Engineer: A helix tryptophan sits among phenylalanines and a strand edge on our target, a WGR domain-containing protein from Streptomyces.

Target sequence: MKLLVEIEGQTHPLNRVFWVRYAPSGCAVGSLMGEHAASPEQAHKEFTSRQRDRERELRQGYRHELVTKEQWQTTVRPCFTGNCEHAAAA

Starting antibody Fv: VH: EVQLVQSGAEVKKPGSSVKVSCKASGGIFKNYAISWVRQAPGQGLEWMGVIIPIFDFTNYAQKFQGRVTITADESTSTAYMELSSLRSEDTAVYYCARRKAKYIDKLKIDYWGQGTLVTVSS VL: NFMLTQPHSVSESPGKTVTISCTRSSGSIGSNDVQWYQQRPGSAPTTVIYDNSKRFSGVPDRFSGSIDSSSNSASLTISGLKTEDEADYYCQSYDSRKIIMVFGGGTKLTVL

Here is the predicted structure of the unmutated complex.
Amino acid sequence: MKLLVEIEGQTHPLNRVFWVRYAPSGCAVGSLMGEHAASPEQAHKEFTSRQRDRERELRQGYRHELVTKEQWQTTVRPCFTGNCEHAAAA
Amino acid sequence: EVQLVQSGAEVKKPGSSVKVSCKASGGIFKNYAISWVRQAPGQGLEWMGVIIPIFDFTNYAQKFQGRVTITADESTSTAYMELSSLRSEDTAVYYCARRKAKYIDKLKIDYWGQGTLVTVSS
Amino acid sequence: NFMLTQPHSVSESPGKTVTISCTRSSGSIGSNDVQWYQQRPGSAPTTVIYDNSKRFSGVPDRFSGSIDSSSNSASLTISGLKTEDEADYYCQSYDSRKIIMVFGGGTKLTVL
């Protein structure tokens, strides 16, 4: 049984999507295969193991969101290749 | 058991290209990050680049950008590294190495291939 | 990019303990996990320590890893040295933003 998620009104298997960790600037600073977390909170735990640190990061504006493979290639990859418009990632 | 089996040693002339293969076993190939690491005689380990097929992602060390191409063939569970415009300082043992690709941005190595000696001489 | 600096060589007698350092030049040692690889002469490297302190499968418990934020370094400690421990040892970390690996320069361990 595939776990399903909805992104922009379309249904996707969780193993075909990616979690992306965004810094407060909007820059993507981490990415995880979708099957490793079922919620933003679980994805956050995968990137940041200590609860106190996760609470601080939430206050700072870190976010964890699912994207499709197409969205990853077009909107996320530039942050990892130095081709994004964001300020220097924190 | 996990195995990474590389193609055999090669002797190349300056200015030519070499393509080294790395056949992986044990697990779902597209779920691995495959890195290429070289070691010149008497020298340390030098990372060249990575392919992570499930992310459809490749990245190269700046030193090799423009000369290296890393590809993967999922149907044969084989990764390839091609290095062009060879020079004598490219003489090295070339290793493929892998880890499960849980994160795109946390590069580590669990298992190493046996190495492929590439000798570049006139 | 940051660099990882290791001593060029260390030596110690069988049965003794040796520690190999790996110092990070910029950014915190704790920001990115540190791995350690062993390479015996004529052989491919093998993974010994991952995630700072975890032993890879089949590695004896006399091998241990740690990090120290005050010196901004990682350490590989080998107790009860055996002659088969004679090898080159490399620390490795990564840069999560650029998605690259960074290797230390390597340390040659000589066991008398």

Analyst: All structures and binding effects here are predicted, and no binder has been made or tested. Numbering is sequential along each chain. Binder residues carry VH or VL, and the rest are the target's.

Engineer: VH Tyr103 contacts Leu32 and Phe47 and hydrogen-bonds to Glu46, while VL Arg97 grazes Ala89. Is methionine in place of VH Tyr103, with threonine in place of VL Arg97, expected to enhance or reduce affinity?

Analyst: Expected to do neither, so the start remains the parent. Methionine keeps the packing without the hydrogen bonds, threonine brushes Cys79 and Phe80, and VH Asp56 gains a salt bridge to Lys69. Tyrosine's bonds may be dispensable, though compensation is possible.

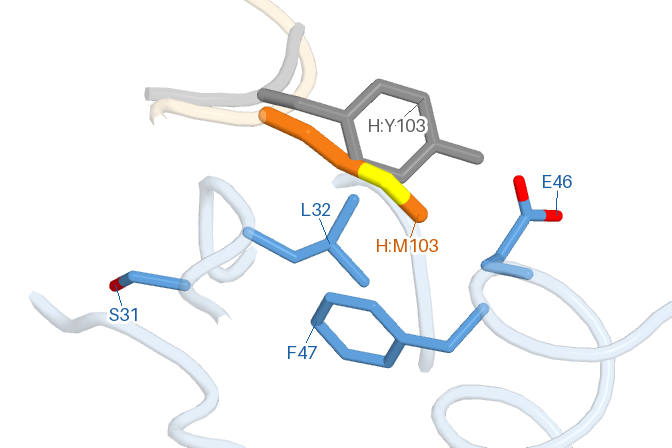
Methionine (new, orange) in place of VH Tyr103 (old, gray), with target Leu32, Glu46 and Phe47 in blue. In every panel, a dashed line is a polar contact in that particular model; the text counts only contacts that most of the models share.

Engineer: VH Lys102 pairs backbones with Met33, touches His36 and salt-bridges Glu46. Is tryptophan in its place, with valine in place of VL Arg97, likely to harm binding?

Analyst: Yes, likely harmful. Tryptophan contacts and hydrogen-bonds to His36, but the backbone pairing and salt bridge disappear, and valine makes no lasting contact. The bulky ring may displace the loop, though either change could be responsible.

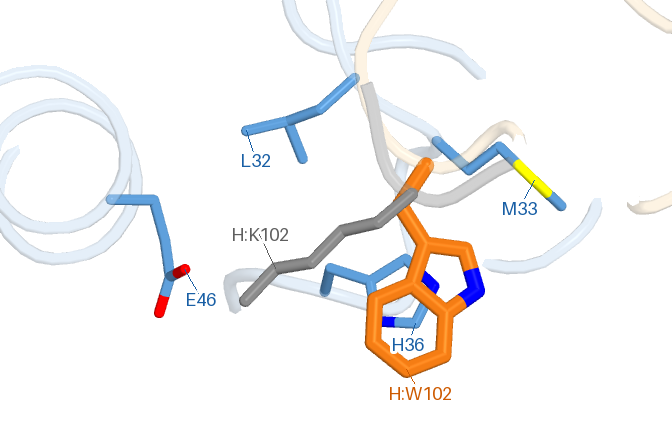
Tryptophan in place of VH Lys102, with Met33, His36 and Glu46.

Engineer: Is methionine in place of that same VH Lys102 a neutral change?

Analyst: Yes, predicted neutral. It lies against Leu32 and His36 and keeps the Met33 backbone bond. A flexible chain that preserves this pairing apparently manages without the salt bridge.

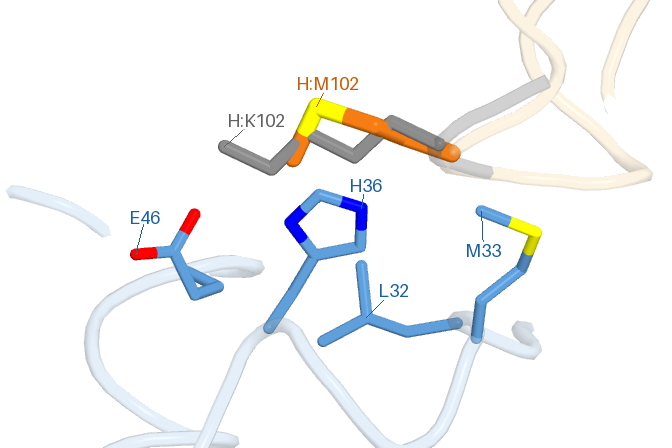
Methionine in place of VH Lys102, with Leu32, Met33, His36 and Glu46.

Engineer: VH Lys30, in CDR-H1, has no stable target contact. Would a design with glutamate in its place be predicted to bind weaker than the parent, or stronger?

Analyst: Stronger, most likely, and it becomes the parent. Glutamate finds no stable partner either, so contacts don't explain the gain. The charge reversal might act at longer range.

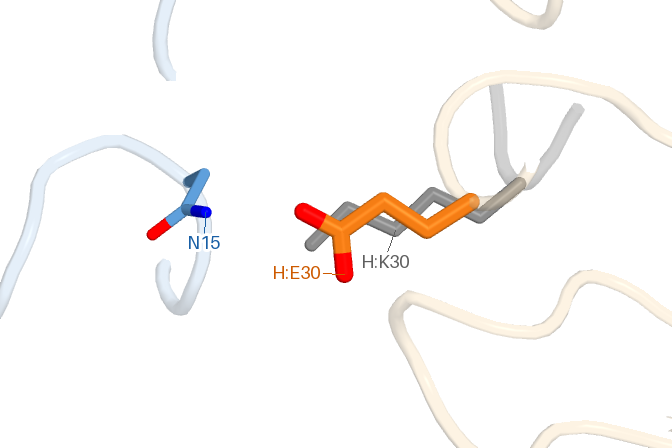
Glutamate in place of VH Lys30, with Asn15.

Engineer: VH Thr58, in CDR-H2, just reaches Arg77. Is glutamate in its place expected to enhance or reduce affinity?

Analyst: Expected to do neither. VH Phe55 picks up contact with Leu32, but glutamate only skims Arg77, forming no salt bridge despite their opposite charges.

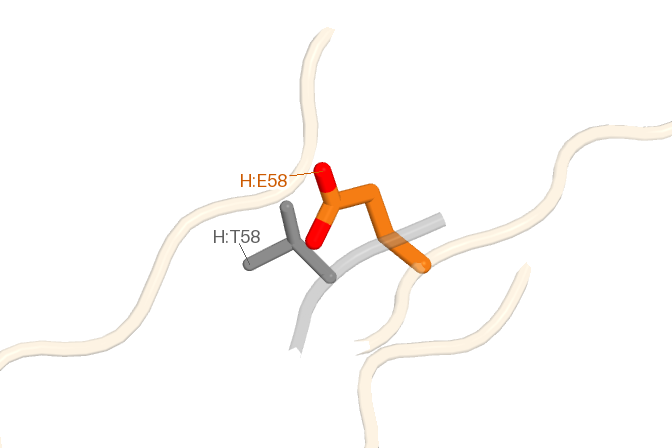
Glutamate in place of VH Thr58, with no target residue near enough to draw.

Engineer: VL Ile99, in CDR-L3, rests against Phe80. Is valine in its place likely to be harmful?

Analyst: No, likely neutral. Valine still meets Phe80, so a smaller branched hydrophobe seems sufficient.

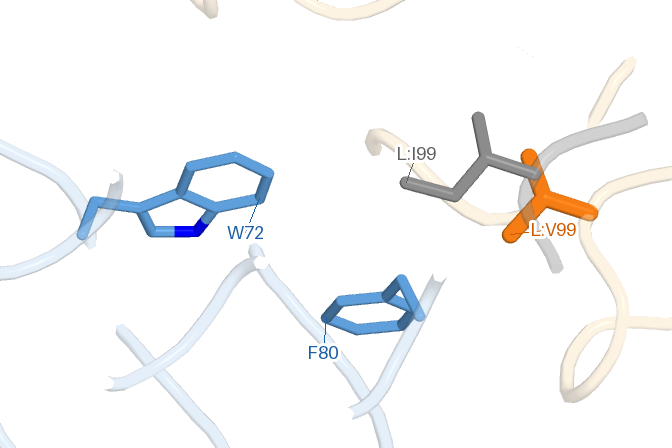
Valine in place of VL Ile99, with Trp72 and Phe80.

Engineer: In this parent, VH Phe55 contacts Phe18 and Met33, and its backbone bonds to Gln73. Would a design with valine in its place, and glutamine in place of VH Thr58 beside Arg77, be expected to bind weaker or stronger?

Analyst: Much stronger, most likely, and both changes enter the parent. Valine nestles against Phe18 and Trp72 and keeps the Gln73 bond, while glutamine only grazes Arg77. A compact side chain may fit better between the target's rings, but neither change is isolated.

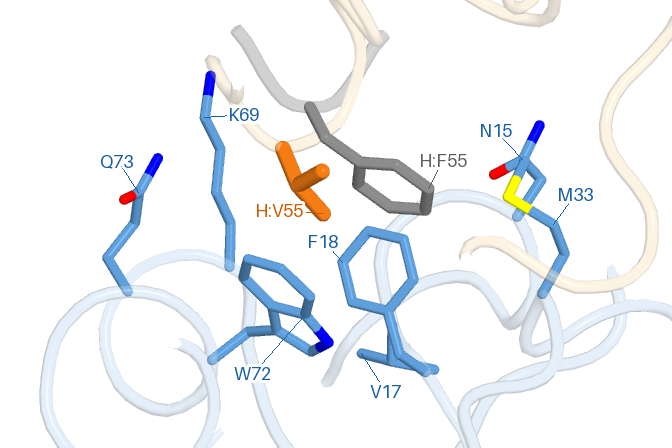
Valine in place of VH Phe55, with Phe18, Met33, Trp72 and Gln73.

Engineer: VH Asp56 now lightly touches Lys69 and Gln73. Is isoleucine in its place neutral for binding?

Analyst: Yes, predicted neutral. Isoleucine leans on Lys69 and its backbone bonds to Arg77, suggesting that the negative charge is unnecessary here.

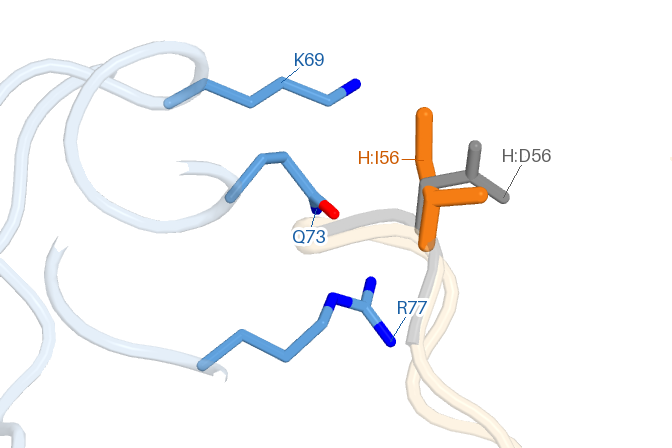
Isoleucine in place of VH Asp56, with Lys69, Gln73 and Arg77.

Engineer: In CDR-H3, VH Tyr103 contacts Leu32 and Phe47 and bonds to the Glu46 backbone. Is threonine in its place expected to enhance or reduce affinity?

Analyst: Expected to reduce it greatly. Only the Leu32 contact survives. Threonine is probably too short to reach Phe47 and Glu46, as tyrosine and methionine do.

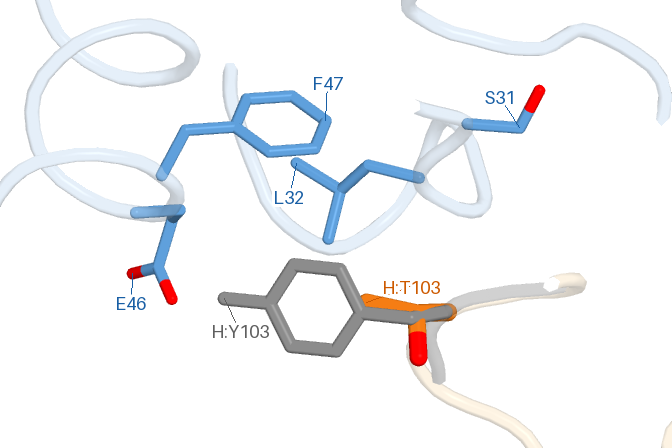
Threonine in place of VH Tyr103, with Leu32, Glu46 and Phe47.

Engineer: VH Phe57 lies against Trp72 and Arg77. Is isoleucine in its place likely to harm binding?

Analyst: Yes, likely very harmful. Isoleucine keeps Trp72 but loses Arg77. A new backbone bond from VH Ile54 to Lys69 and contact between VH Ile104 and Met33 don't compensate. A flat aromatic face plausibly suits tryptophan and arginine better than a branched chain does.

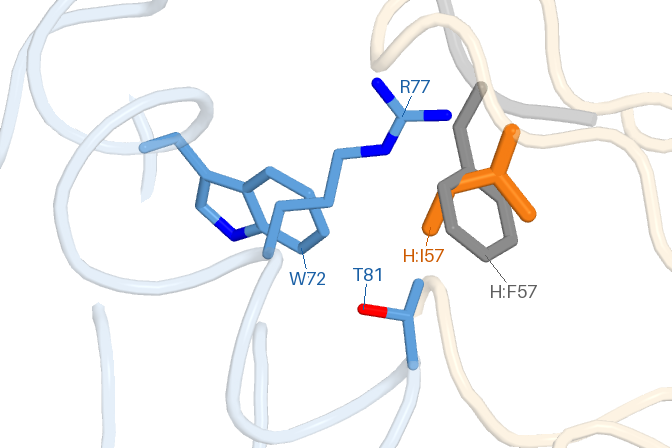
Isoleucine in place of VH Phe57, with Trp72, Arg77 and Thr81.

Engineer: VH Asp105 touches Gly30 and Phe80 and bonds to the Ser31 backbone. Is glutamine in its place a neutral change?

Analyst: No, it's predicted to be detrimental. Glutamine keeps Gly30 and the Ser31 bond but loses Phe80, and VH Ile104 loses Phe18. Its extra length or missing charge may unsettle the loop's packing.

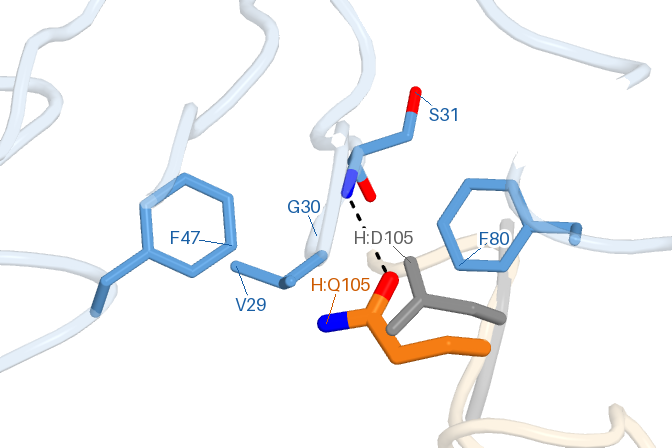
Glutamine in place of VH Asp105, with Gly30, Ser31 and Phe80.

Engineer: VH Ile104 sits among Phe18, Ser31 and Trp72, pairing backbones with Ser31. Would a design with tryptophan in its place be predicted to bind weaker or stronger?

Analyst: Far weaker, most likely. Tryptophan touches Phe18, Ser31, Leu32 and Met33, but loses Trp72 and the backbone bond, while contact with Phe80 passes from VH Asp105 to VH Phe57. The added bulk probably pushes the loop out of alignment with the strand.

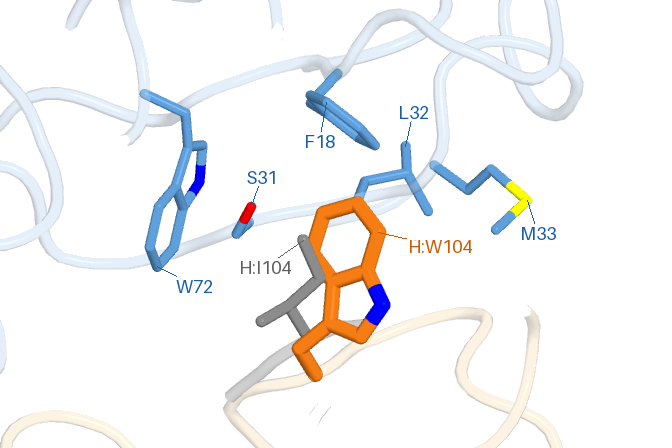
Tryptophan in place of VH Ile104, with Phe18, Ser31, Met33 and Trp72.

Engineer: Is arginine in place of VH Tyr103, which spans Leu32, Glu46 and Phe47, expected to enhance or reduce affinity?

Analyst: Expected to do neither. Arginine reproduces the packing and the bond to the Glu46 backbone, so reach seems more important than aromaticity. VH Ile104 gains Met33, while the bonds from VH Val55 to Gln73 and VH Asp105 to Ser31 drop out.

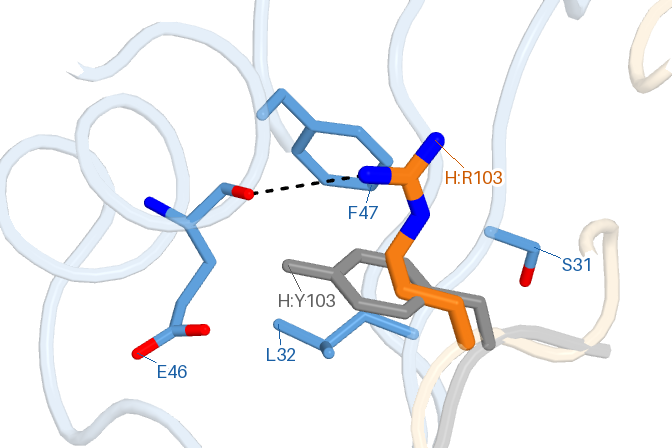
Arginine in place of VH Tyr103, with Leu32, Glu46 and Phe47.

Engineer: VH Glu30 now brushes Lys69, and VL Arg97 rests on Val29. Is tryptophan in place of VH Glu30, with valine in place of VL Arg97, likely to be harmful?

Analyst: Yes, likely severely so. Tryptophan meets Arg16, while valine leaves Val29 and only skims Phe80. Losing glutamate's charge or arginine's reach could matter. Both designs with this valine fare worse, but neither isolates it.

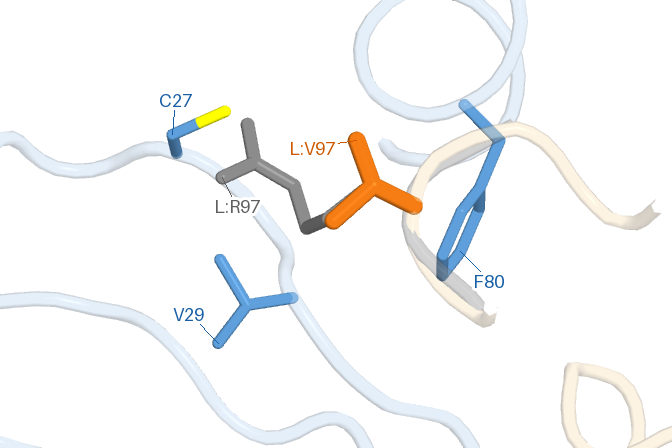
Valine in place of VL Arg97, with Cys27, Val29 and Phe80.

Engineer: VH Ala101 scarcely reaches Met33. Is isoleucine in its place neutral for binding?

Analyst: No, it's predicted to be beneficial, and it is kept. Isoleucine settles against Met33, probably burying hydrophobic surface that alanine leaves open.

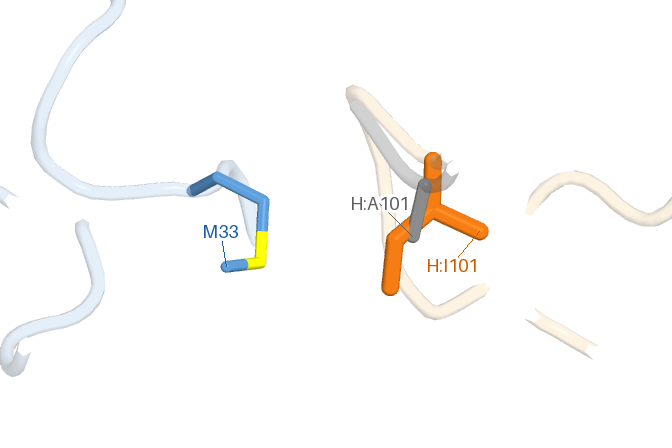
Isoleucine in place of VH Ala101, with Met33.

Engineer: Which design is best overall?

Analyst: The one carrying VH Glu30, VH Val55, VH Gln58 and VH Ile101. It is predicted to bind far better than the start, with a confidently modelled interface.

Its sequence: VH: EVQLVQSGAEVKKPGSSVKVSCKASGGIFENYAISWVRQAPGQGLEWMGVIIPIVDFQNYAQKFQGRVTITADESTSTAYMELSSLRSEDTAVYYCARRKIKYIDKLKIDYWGQGTLVTVSS VL: NFMLTQPHSVSESPGKTVTISCTRSSGSIGSNDVQWYQQRPGSAPTTVIYDNSKRFSGVPDRFSGSIDSSSNSASLTISGLKTEDEADYYCQSYDSRKIIMVFGGGTKLTVL

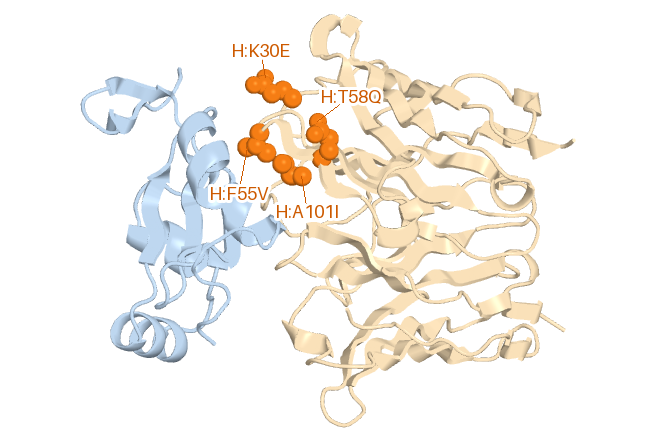
The final complex, with the target pale blue, the binder pale orange and side chains differing from the start as orange spheres.

Engineer: What does this target want from a binder?

Analyst: The predictions favor a CDR-H3 that pairs backbones with Ser31 and Met33. That goes with a hydrophobe reaching Met33 at VH 101, flexible lysine or methionine at VH 102, a side chain long enough for Phe47 at VH 103, isoleucine at VH 104 and aspartate at VH 105.

Around Trp72 and Phe80, they favor an aromatic ring at VH 57, compact valine at VH 55 (seen only alongside VH Gln58) and a branched hydrophobe at VL 99. At the periphery, they prefer glutamate at VH 30.

They disfavor shortening VH 103, enlarging VH 104 or VH 105, and removing the ring at VH 57. Tryptophan at VH 30 or VH 102 and valine at VL 97 are also suspect, though only from paired changes.